Improving a Nanobody Against an HNH Endonuclease

The target is the HNH endonuclease from a Chloroflexota bacterium.

Target sequence: MSRISRKLRSRIAAQARYRCGYCQTQEIVSGIPLTVEHIKPIAHGGSDNEENIWLSCRLCNETKGTLEKFLDAKTGKVVPLFNPRTQLWGEHFTWDETAVIIAGKTAVGRATVAALSLNSELRVRSRAIWVEAGWHPPSGFDKKDEL

Starting nanobody, numbered sequentially along the chain: QVQLVESGGGLVQAGGSLRLSCAASGNISKYDLMGWYRQTPGSQRELVATILRRSFDNAGNTNYVDSVKGRFTISGDNAKNTVYLQMSSLKPEDTAVYYCNLKNLELVESGNYDYWGQGTQVTVSS

Predicted starting complex, target first:
């Protein structure tokens, strides 16, 4: 028995446009189903309620673990990680001109890039292949989509 | 009680290398992040590099200030509770006192979230 109903998961998947909340990896491009992402981890008292739930790729989910905050190297301050349920990705992150690097635009964005290793070698190599294939970056994410 | 002991500083010519070590003692099970900061006279202490303790084995969660990327490598050894900073292609502007730091990322607001070493001098001559 899942703690998250299939109906709730389907609704969140549509809201997330079948993309990881952190690295934007598209489910259909990777071929790996997104996993349930607790904003506040269960180990720290997080719930299975909708306000605490999003979706992420397995790599972001595992790398994040129980982290809720991380150090922003630029300001030297510990700040909350990006919250994909309540914050807009484009306000905290941008793709570089090649679309293979995620750059943090804010303290939250930079801390999240660092905490989740969003630009690890394997991630960058995968994105480069997807760009060459015409499958990446995802379109319509930055609020000005045609949805 | 946690103590951080730094070693490996010294004088080196430009283009040279040094390896800094910081050994943590005491119960550090609640502390997540280790790293290196540096400070020159008249400036604020700046971050150099960090690594999550759970990532010591694979170096997956490292972070660097832009000025040292490609030249410095942070790593750790879980068996020794020790973090290292391998510094290569050193430049005179890398001259500073280097400090080891250990943080608990969950308790930053409680005021008892990190420890500092005493610092080790790195001097890069031209």
């Amino acid at each position: 028995m899942s703690r998250i109903s299939r109906k709730l998961r389907s609704r969140i998947a549509a809201q997330a446009r079948y993309r990881c909340g952190y690295c934007q990896t598209q489910e259909i491009v990777s071929g790996i189903p997104l996993t349930v992402e607790h904003i506040k981890p269960i180990a720290h008292g997080g719930s299975d309620n909708e306000e605490n739930i999003w979706l992420s790729c397995r790599l972001c989910n595992e790398t994040k673990g129980t982290l809720e905050k991380f150090l922003d190297a630029k300001t030297g301050k510990v700040v909350p990680l990006f919250n994909p349920r309540t914050q807009l990705w484009g306000e905290h992150f941008t793709w570089d001109e090649t679309a293979v690097i995620i750059a943090g635009k804010t303290a939250v964005g930079r801390a999240t890039v660092a905490a989740l290793s969003l630009n690890s070698e394997l991630r960058v190599r995968s994105r480069a292949i997807w760009v060459e294939a015409g499958w990446h970056p995802p379109s319509g994410f930055d609020k000005k989509d045609e949805l | 009680q946690v103590q951080l002991v730094e070693s490996g500083g010294g004088l080196v010519q430009a283009g040279g290398s040094l390896r800094l070590s910081c050994a943590a003692s005491g119960n550090i099970s609640k502390y997540d992040l280790m790293g290196w900061y540096r400070q020159t006279p008249g400036s604020q202490r700046e971050l150099v590099a960090t690594i999550l303790r759970r990532s010591f084995d694979n170096a997956g969660n490292t972070n660097y200030v832009d000025s040292v990327k490609g030249r410095f490598t942070i790593s750790g050894d879980n068996a020794k509770n020790t973090v290292y900073l391998q510094m290569s292609s050193l430049k005179p502007e890398d001259t500073a006192v280097y400090y080891c730091n250990l943080k608990n990322l969950e308790l930053v607001e409680s005021g008892n979230y990190d420890y500092w070493g005493q610092g080790t001098q790195v001097t890069v001559s031209s």

The structures and binding outcomes below are all computed, not measured, and experiments could show something different.

1. There is reason to expect that Leu52Ile with Lys103Leu makes binding to the target weaker, so the starting design remains the running best. Leu52, in the second binding loop (CDR2), rests against the target's Leu67 and Phe70; Ile52 keeps only Phe70. In CDR3, the third loop, Lys103 grazes the target's Leu71 and Val78, and Leu103 grazes only Val78. Arg54 also loses its hydrogen bond to the backbone of the target's Lys64. Isoleucine is as greasy as leucine but branches differently, which may fill this spot less well. The edits come together, so neither can be blamed alone.

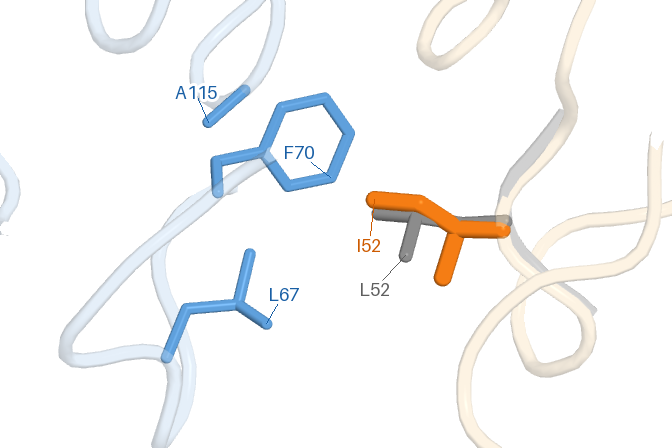
Close-up of Leu52Ile, with the old side chain in gray, the new one in orange and the target's Leu67, Phe70 and Ala115 in blue. These views use one predicted model apiece and draw its polar contacts as dashes; the text counts only contacts that most of the models share.

2. Status of Leu33Ala, Leu52Thr, Leu105Phe and Glu109Ala: predicted affinity is greatly diminished versus the running best, which stays as it was. Before the edits, Leu33 in CDR1 presses on the target's Phe70 and Leu71, Leu52 on Leu67 and Phe70, and Leu105 in CDR3 on Phe70 and Val78, while Glu109 lies close to Lys69. The model finds no dependable placement for this mutant, so its new contacts can't be read. Alanine is much smaller than leucine, and a gap at position 33 may be part of the trouble.

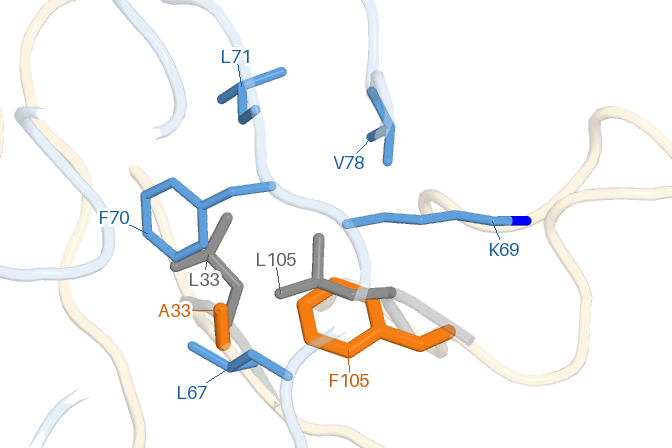
Close-up of Leu33Ala and Leu105Phe, laid onto the earlier design's pose, with the target's Leu67, Lys69, Phe70, Leu71 and Val78.

3. Under Leu33Gly, Leu52Arg, Arg54Tyr and Glu109Leu, predicted affinity for the target goes down sharply. The running best is unchanged. In it, Leu33 and Leu52 cover greasy target residues, Arg54 in CDR2 hydrogen-bonds to the backbone of the target's Thr63 and Lys64, and Glu109 sits near Lys69. The mutant again has no reliable modelled pose. Arg52 would bring a positive charge to a spot beside Leu67 and Phe70, which probably suits it poorly, though the other edits may matter as much.

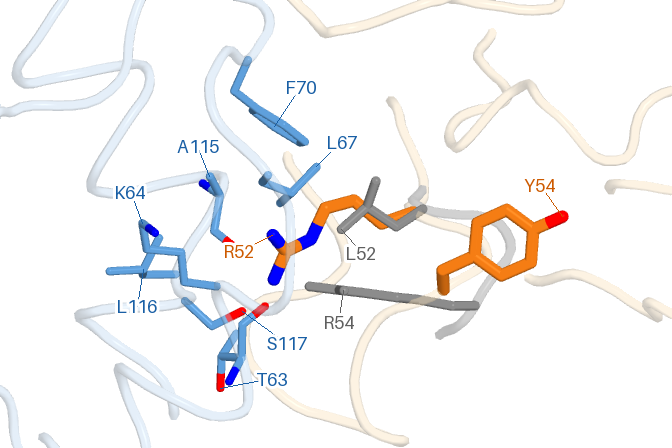
Close-up of Leu52Arg and Arg54Tyr, laid onto the earlier design's pose, with the target's Thr63, Lys64, Leu67, Phe70, Ala115, Leu116 and Ser117.

4. Here is the call for Thr50Gln with Leu105Tyr: predicted binding is far down, and the running best is kept. Thr50, in CDR2, only brushes the target's Leu71, whereas Leu105 lies firmly against Phe70 and Val78. The model can't place the mutant with confidence. Tyrosine is bulkier than leucine and carries a polar group, so it may be a poor match for those greasy neighbors. The larger Gln50 could also contribute.

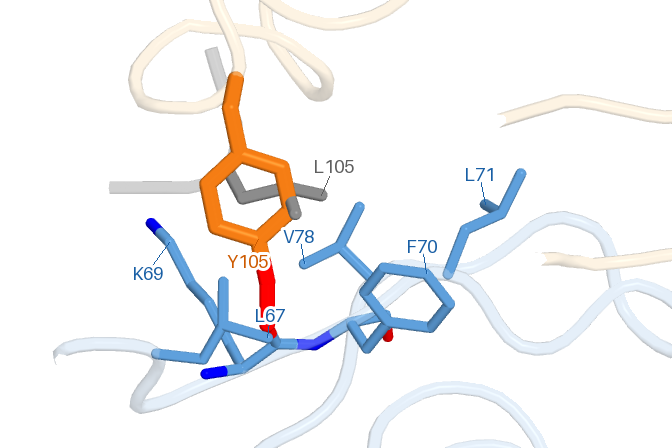
Close-up of Leu105Tyr, with the target's Leu67, Lys69, Phe70, Leu71 and Val78.

5. There is reason to expect that Lys103Ile with Glu109Asp makes binding to the target stronger, and this mutant becomes the running best. Glu109 merely approaches the target's Lys69, while Asp109 forms a salt bridge with it. Ile103 has no lasting contact, although Lys103 had only grazed Leu71 and Val78. Elsewhere, Thr50 now rests on the target's Leu71, and the side chain of Asn63, in the framework, hydrogen-bonds to that residue's backbone. The pairing of opposite charges at Lys69 plausibly helps, but the share owed to each edit is unknown.

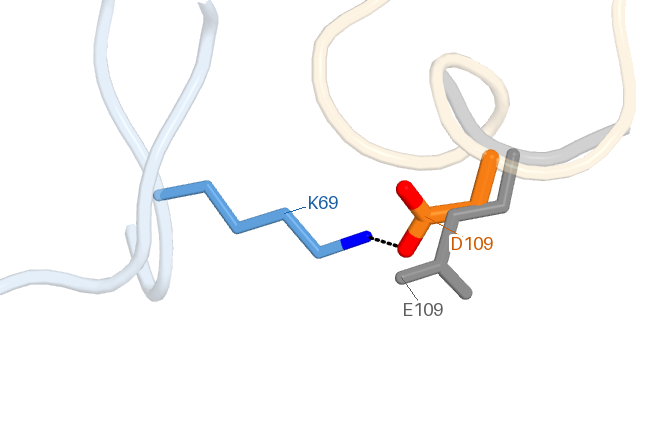
Close-up of Glu109Asp, with the target's Lys69.

6. Status of Arg54Gln, Leu105Tyr, Val108Ile and Asp109Tyr: predicted affinity is greatly diminished versus the running best, which is retained. There, Arg54 bonds to the backbone of Thr63 and Lys64 and lies on Leu67, Leu105 covers Phe70 and Val78, Val108 in CDR3 touches Val78, and Asp109 pairs with Lys69. No trustworthy pose emerges for the mutant. Tyr109 lacks the negative charge that faced Lys69, a likely handicap, but the combination doesn't show how much it costs.

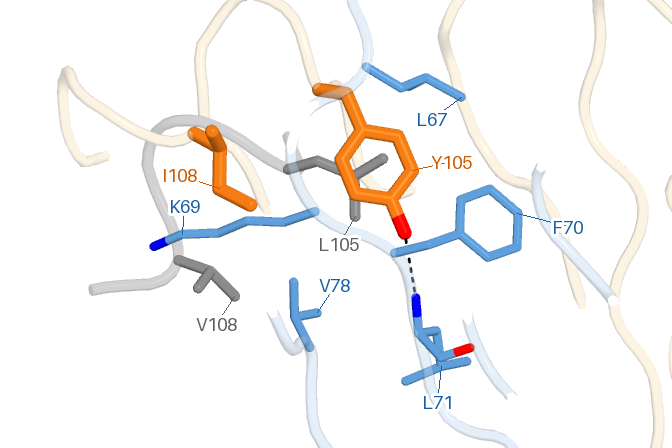
Close-up of Leu105Tyr and Val108Ile, with the target's Leu67, Lys69, Phe70, Leu71 and Val78.

7. Under Leu52Gln, Arg54Lys, Leu105Phe and Glu106Tyr, predicted affinity for the target goes down, and the running best holds its place. Gln52 keeps Phe70 but loses Leu67. Lys54 only skims Lys64, without Arg54's backbone bonds. Phe105 actually touches more of the target, adding Leu67 and Lys69 to Phe70 and Val78, and Tyr106 keeps Glu106's hydrogen bond and close contact with His44. Thr50 and Asn63 both lose their hold on Leu71. Polar Gln52 may suit its greasy surroundings less well than leucine. Broader contact at position 105 evidently doesn't rescue the set.

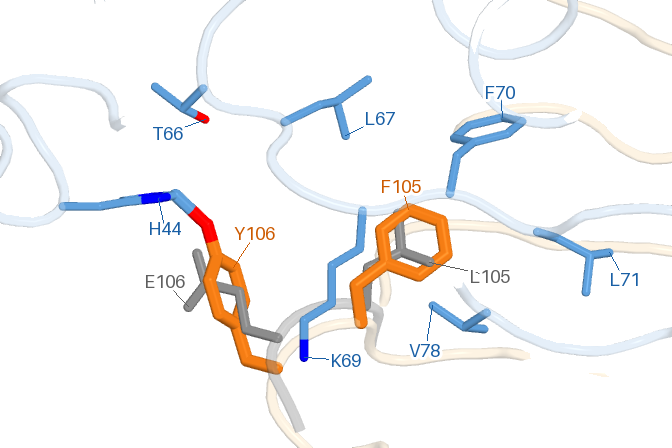
Close-up of Leu105Phe and Glu106Tyr, with the target's His44, Thr66, Leu67, Lys69, Phe70, Leu71 and Val78.

8. Here is the call for Leu52Ile with Leu105Val: predicted binding is far down, so the running best carries on. Leu52 bears on Leu67 and Phe70, and Leu105 on Phe70 and Val78. Both replacements are still greasy, yet the model reaches no firm pose. Valine is shorter than leucine and may not fill the space at position 105. Ile52 is also present, so the fault can't be assigned to either edit.

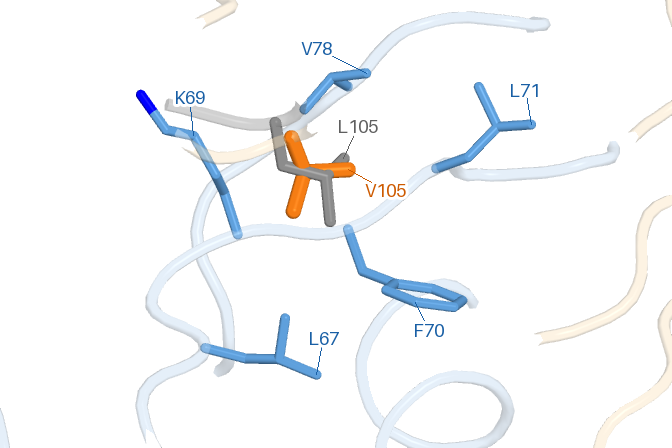
Close-up of Leu105Val, with the target's Leu67, Lys69, Phe70, Leu71 and Val78.

9. There is reason to expect that Arg53Lys, Ser55Gly, Ile103Lys and Asp109Glu make binding to the target weaker, and the running best is not replaced. Positions 53 and 55, in CDR2, and position 103 have no lasting target contact before or after. Glu109 keeps the salt bridge with Lys69, as its matching charge allows. What disappears is Thr50's contact with Leu71 and Asn63's bond to the backbone there. Why these edits disturb those neighbors isn't clear from the contacts. The salt bridge alone is evidently not enough to preserve the predicted gain.

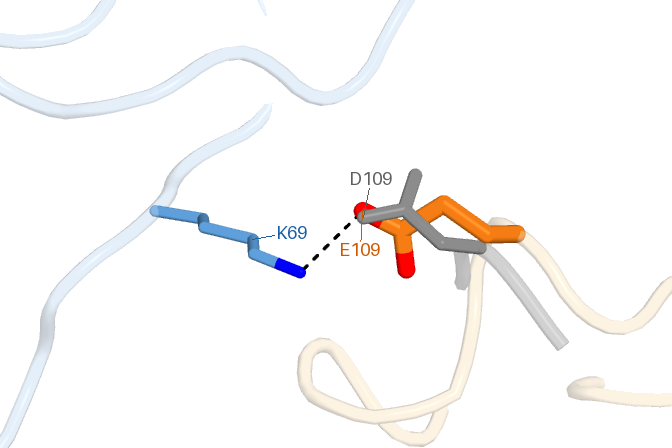
Close-up of Asp109Glu, with the target's Lys69.

10. Status of Arg54Tyr with Val108Ala: predicted affinity is diminished versus the running best, which remains in use. Tyr54 loses Arg54's backbone bonds to Thr63 and Lys64 and its contact with Leu67. Ala108 no longer reaches Val78, perhaps because it is smaller than valine. The whole pose shifts as well: Asn61, in the framework, loses its hydrogen bond to Ser117, and Glu106 loses its hold on His44. With so much moving at once, the two edits can't be separated.

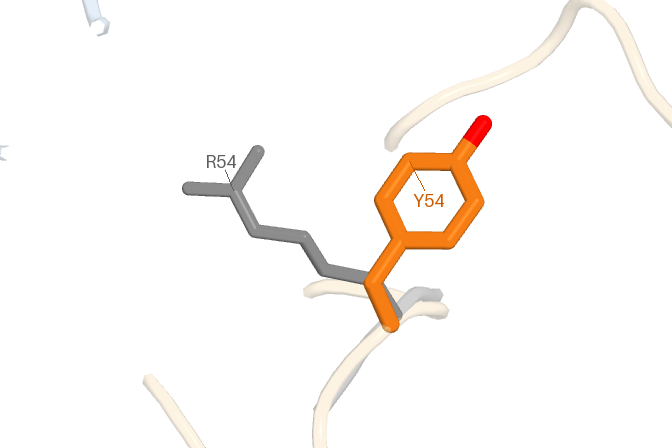
Close-up of Arg54Tyr, with the old binder laid onto the new pose and no target residue near enough to be drawn.

11. Under Leu33Trp, Arg54Tyr, Leu105Ile and Asp109Gly, predicted affinity for the target goes down sharply. The running best goes forward unchanged. Its Leu33 lies on Phe70 and Leu71, Arg54 on Leu67, Leu105 on Phe70 and Val78, and Asp109 pairs with Lys69. The mutant's pose is too uncertain to interpret. Trp33 is far bulkier than leucine and may crowd the target, but Gly109 also gives up the charge facing Lys69, and no edit is tested alone.

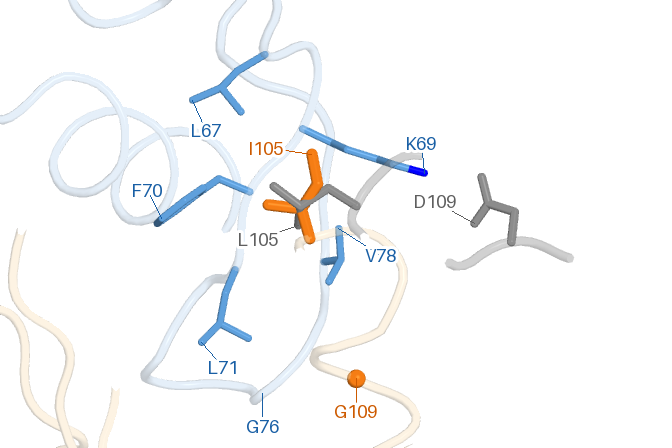
Close-up of Leu105Ile and Asp109Gly, with the target's Leu67, Lys69, Phe70, Leu71, Gly76 and Val78.

12. Here is the call for Tyr31Asn with Glu106Asp: predicted binding is up, and this mutant becomes the running best. Tyr31, in CDR1, has no lasting contact, whereas Asn31 hydrogen-bonds to the target's Thr66 and rests on Leu67. Asp106 gives up Glu106's hydrogen bond and close contact with His44, only skimming His44 and Thr66. Ile103 now reaches Val78, while Leu47 in the framework and Thr50 let go of Leu71, and Asn61 loses its bond to Ser117. The new polar contact at Thr66 may outweigh these losses, though the edits are not separated.

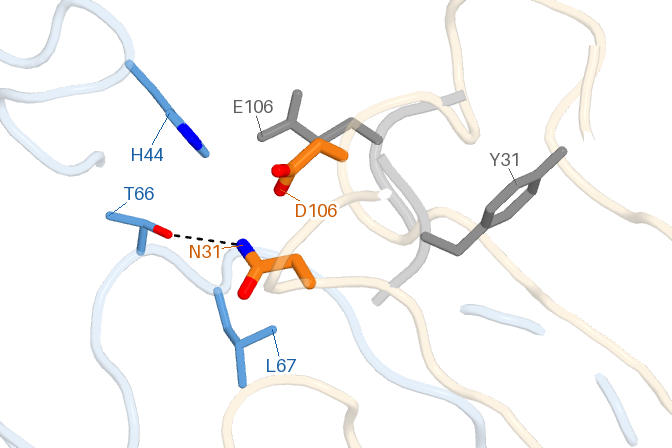
Close-up of Tyr31Asn and Glu106Asp, with the target's His44, Thr66 and Leu67.

13. There is reason to expect that Leu33Tyr with Val108Ile makes binding to the target much weaker, leaving the running best in place. Leu33 covers Phe70 and Leu71, and Val108 touches Val78. No pose is modelled reliably for the mutant. Tyr33 is larger than leucine and may not fit here. Ile108 is only slightly larger than valine and equally greasy, but its part in the result stays open.

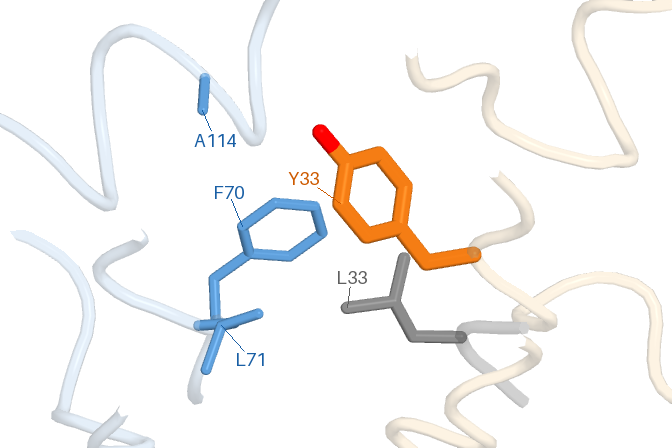
Close-up of Leu33Tyr, with the target's Phe70, Leu71 and Ala114.

14. Status of Arg53Lys, Arg54Ala, Leu107Lys and Asp114Asn: predicted affinity is improved over the running best, and this mutant takes its place. Ala54 drops Arg54's bonds to the backbone of Thr63 and Lys64 and its contact with Leu67. Positions 53, 107 and 114 have no lasting contact before or after. The one gain is a hydrogen bond from the backbone of Gly60, in the framework, to Ser117. These contacts don't fully explain the improvement, but they do suggest that Arg54's bonds are dispensable in this setting.

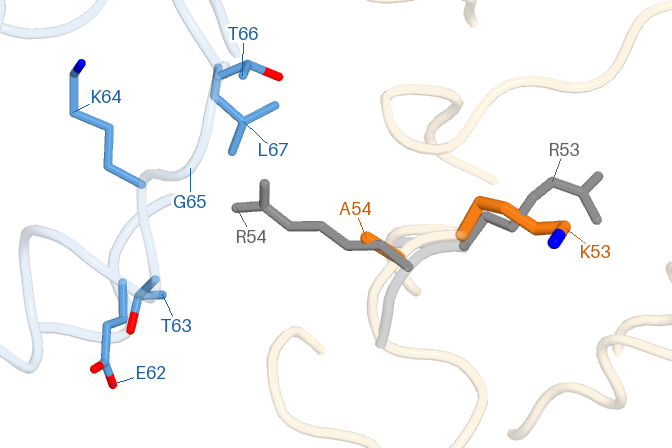
Close-up of Arg53Lys and Arg54Ala, with the target's Glu62, Thr63, Lys64, Gly65, Thr66 and Leu67.

15. Under Leu33Phe with Val108Phe, predicted affinity for the target goes down sharply, and the running best stands. Leu33 rests on Phe70 and Leu71, and Val108 on Val78. The model can't settle the mutant's pose. Phenylalanine is greasy, so polarity is not the obvious problem; its larger ring may fit poorly at one or both positions.

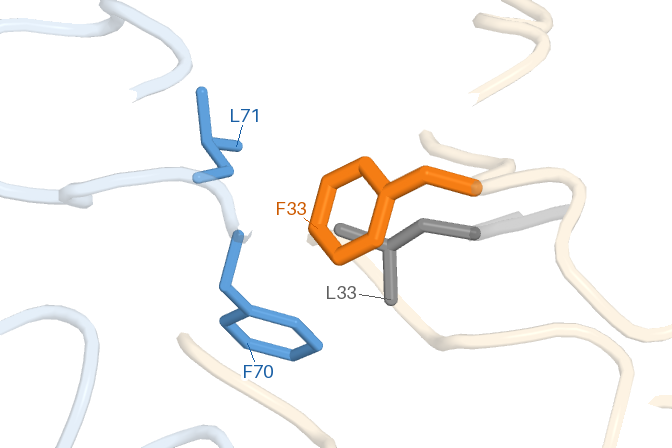
Close-up of Leu33Phe, with the target's Phe70 and Leu71.

The overall best is therefore mutant 14, predicted to bind far better than the starting design. It carries Tyr31Asn, Arg53Lys, Arg54Ala, Lys103Ile, Glu106Asp, Leu107Lys, Glu109Asp and Asp114Asn.

Final sequence: QVQLVESGGGLVQAGGSLRLSCAASGNISKNDLMGWYRQTPGSQRELVATILKASFDNAGNTNYVDSVKGRFTISGDNAKNTVYLQMSSLKPEDTAVYYCNLINLDKVDSGNYNYWGQGTQVTVSS

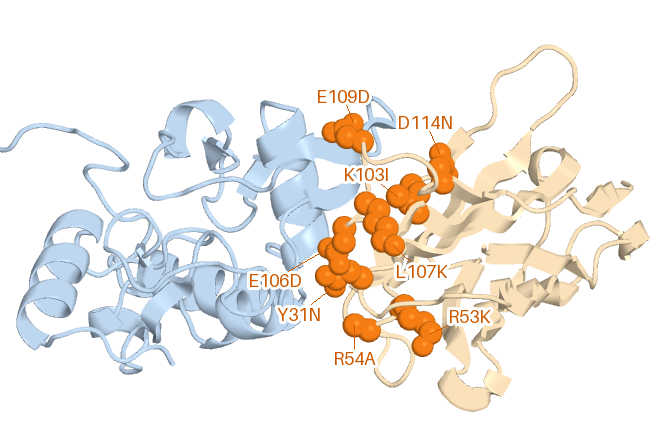
The whole final complex, with the target in pale blue, the binder in pale orange and the side chains that differ from the start as orange spheres.

What this target wants from a binder, as far as the predictions go, is a greasy core with a few well-placed polar contacts around it. Leu33, Leu52, Leu105 and Val108 carry that core against Leu67, Phe70, Leu71 and Val78. The predictions favor keeping all four: every mutant that changes any of them falls behind, whether the new side chain is smaller, larger, polar or simply branched differently. Each was changed alongside other edits, so the cost of any single swap remains uncertain.

At position 109, the predictions favor a negative charge facing Lys69, with aspartate in the best design. Glutamate can form the same salt bridge, but it appears in a weaker combination; uncharged replacements appear only in much weaker ones. At position 31, asparagine is favored for its contacts with Thr66 and Leu67. In the framework, Asn61 bonds to the backbone of Ala115, Gly60 bonds to Ser117 through its own backbone, and Leu47 and Asn63 rest on Ala73 and Ala114. These four were never edited, so keeping them is a cautious choice, not a tested rule.

Contacts alone are an imperfect guide. Arg54 gives way to alanine in the best design despite its bonds, and a firm grip on His44 from position 106 seems unnecessary. Above all, the predictions advise against disturbing the greasy core in search of extra contact.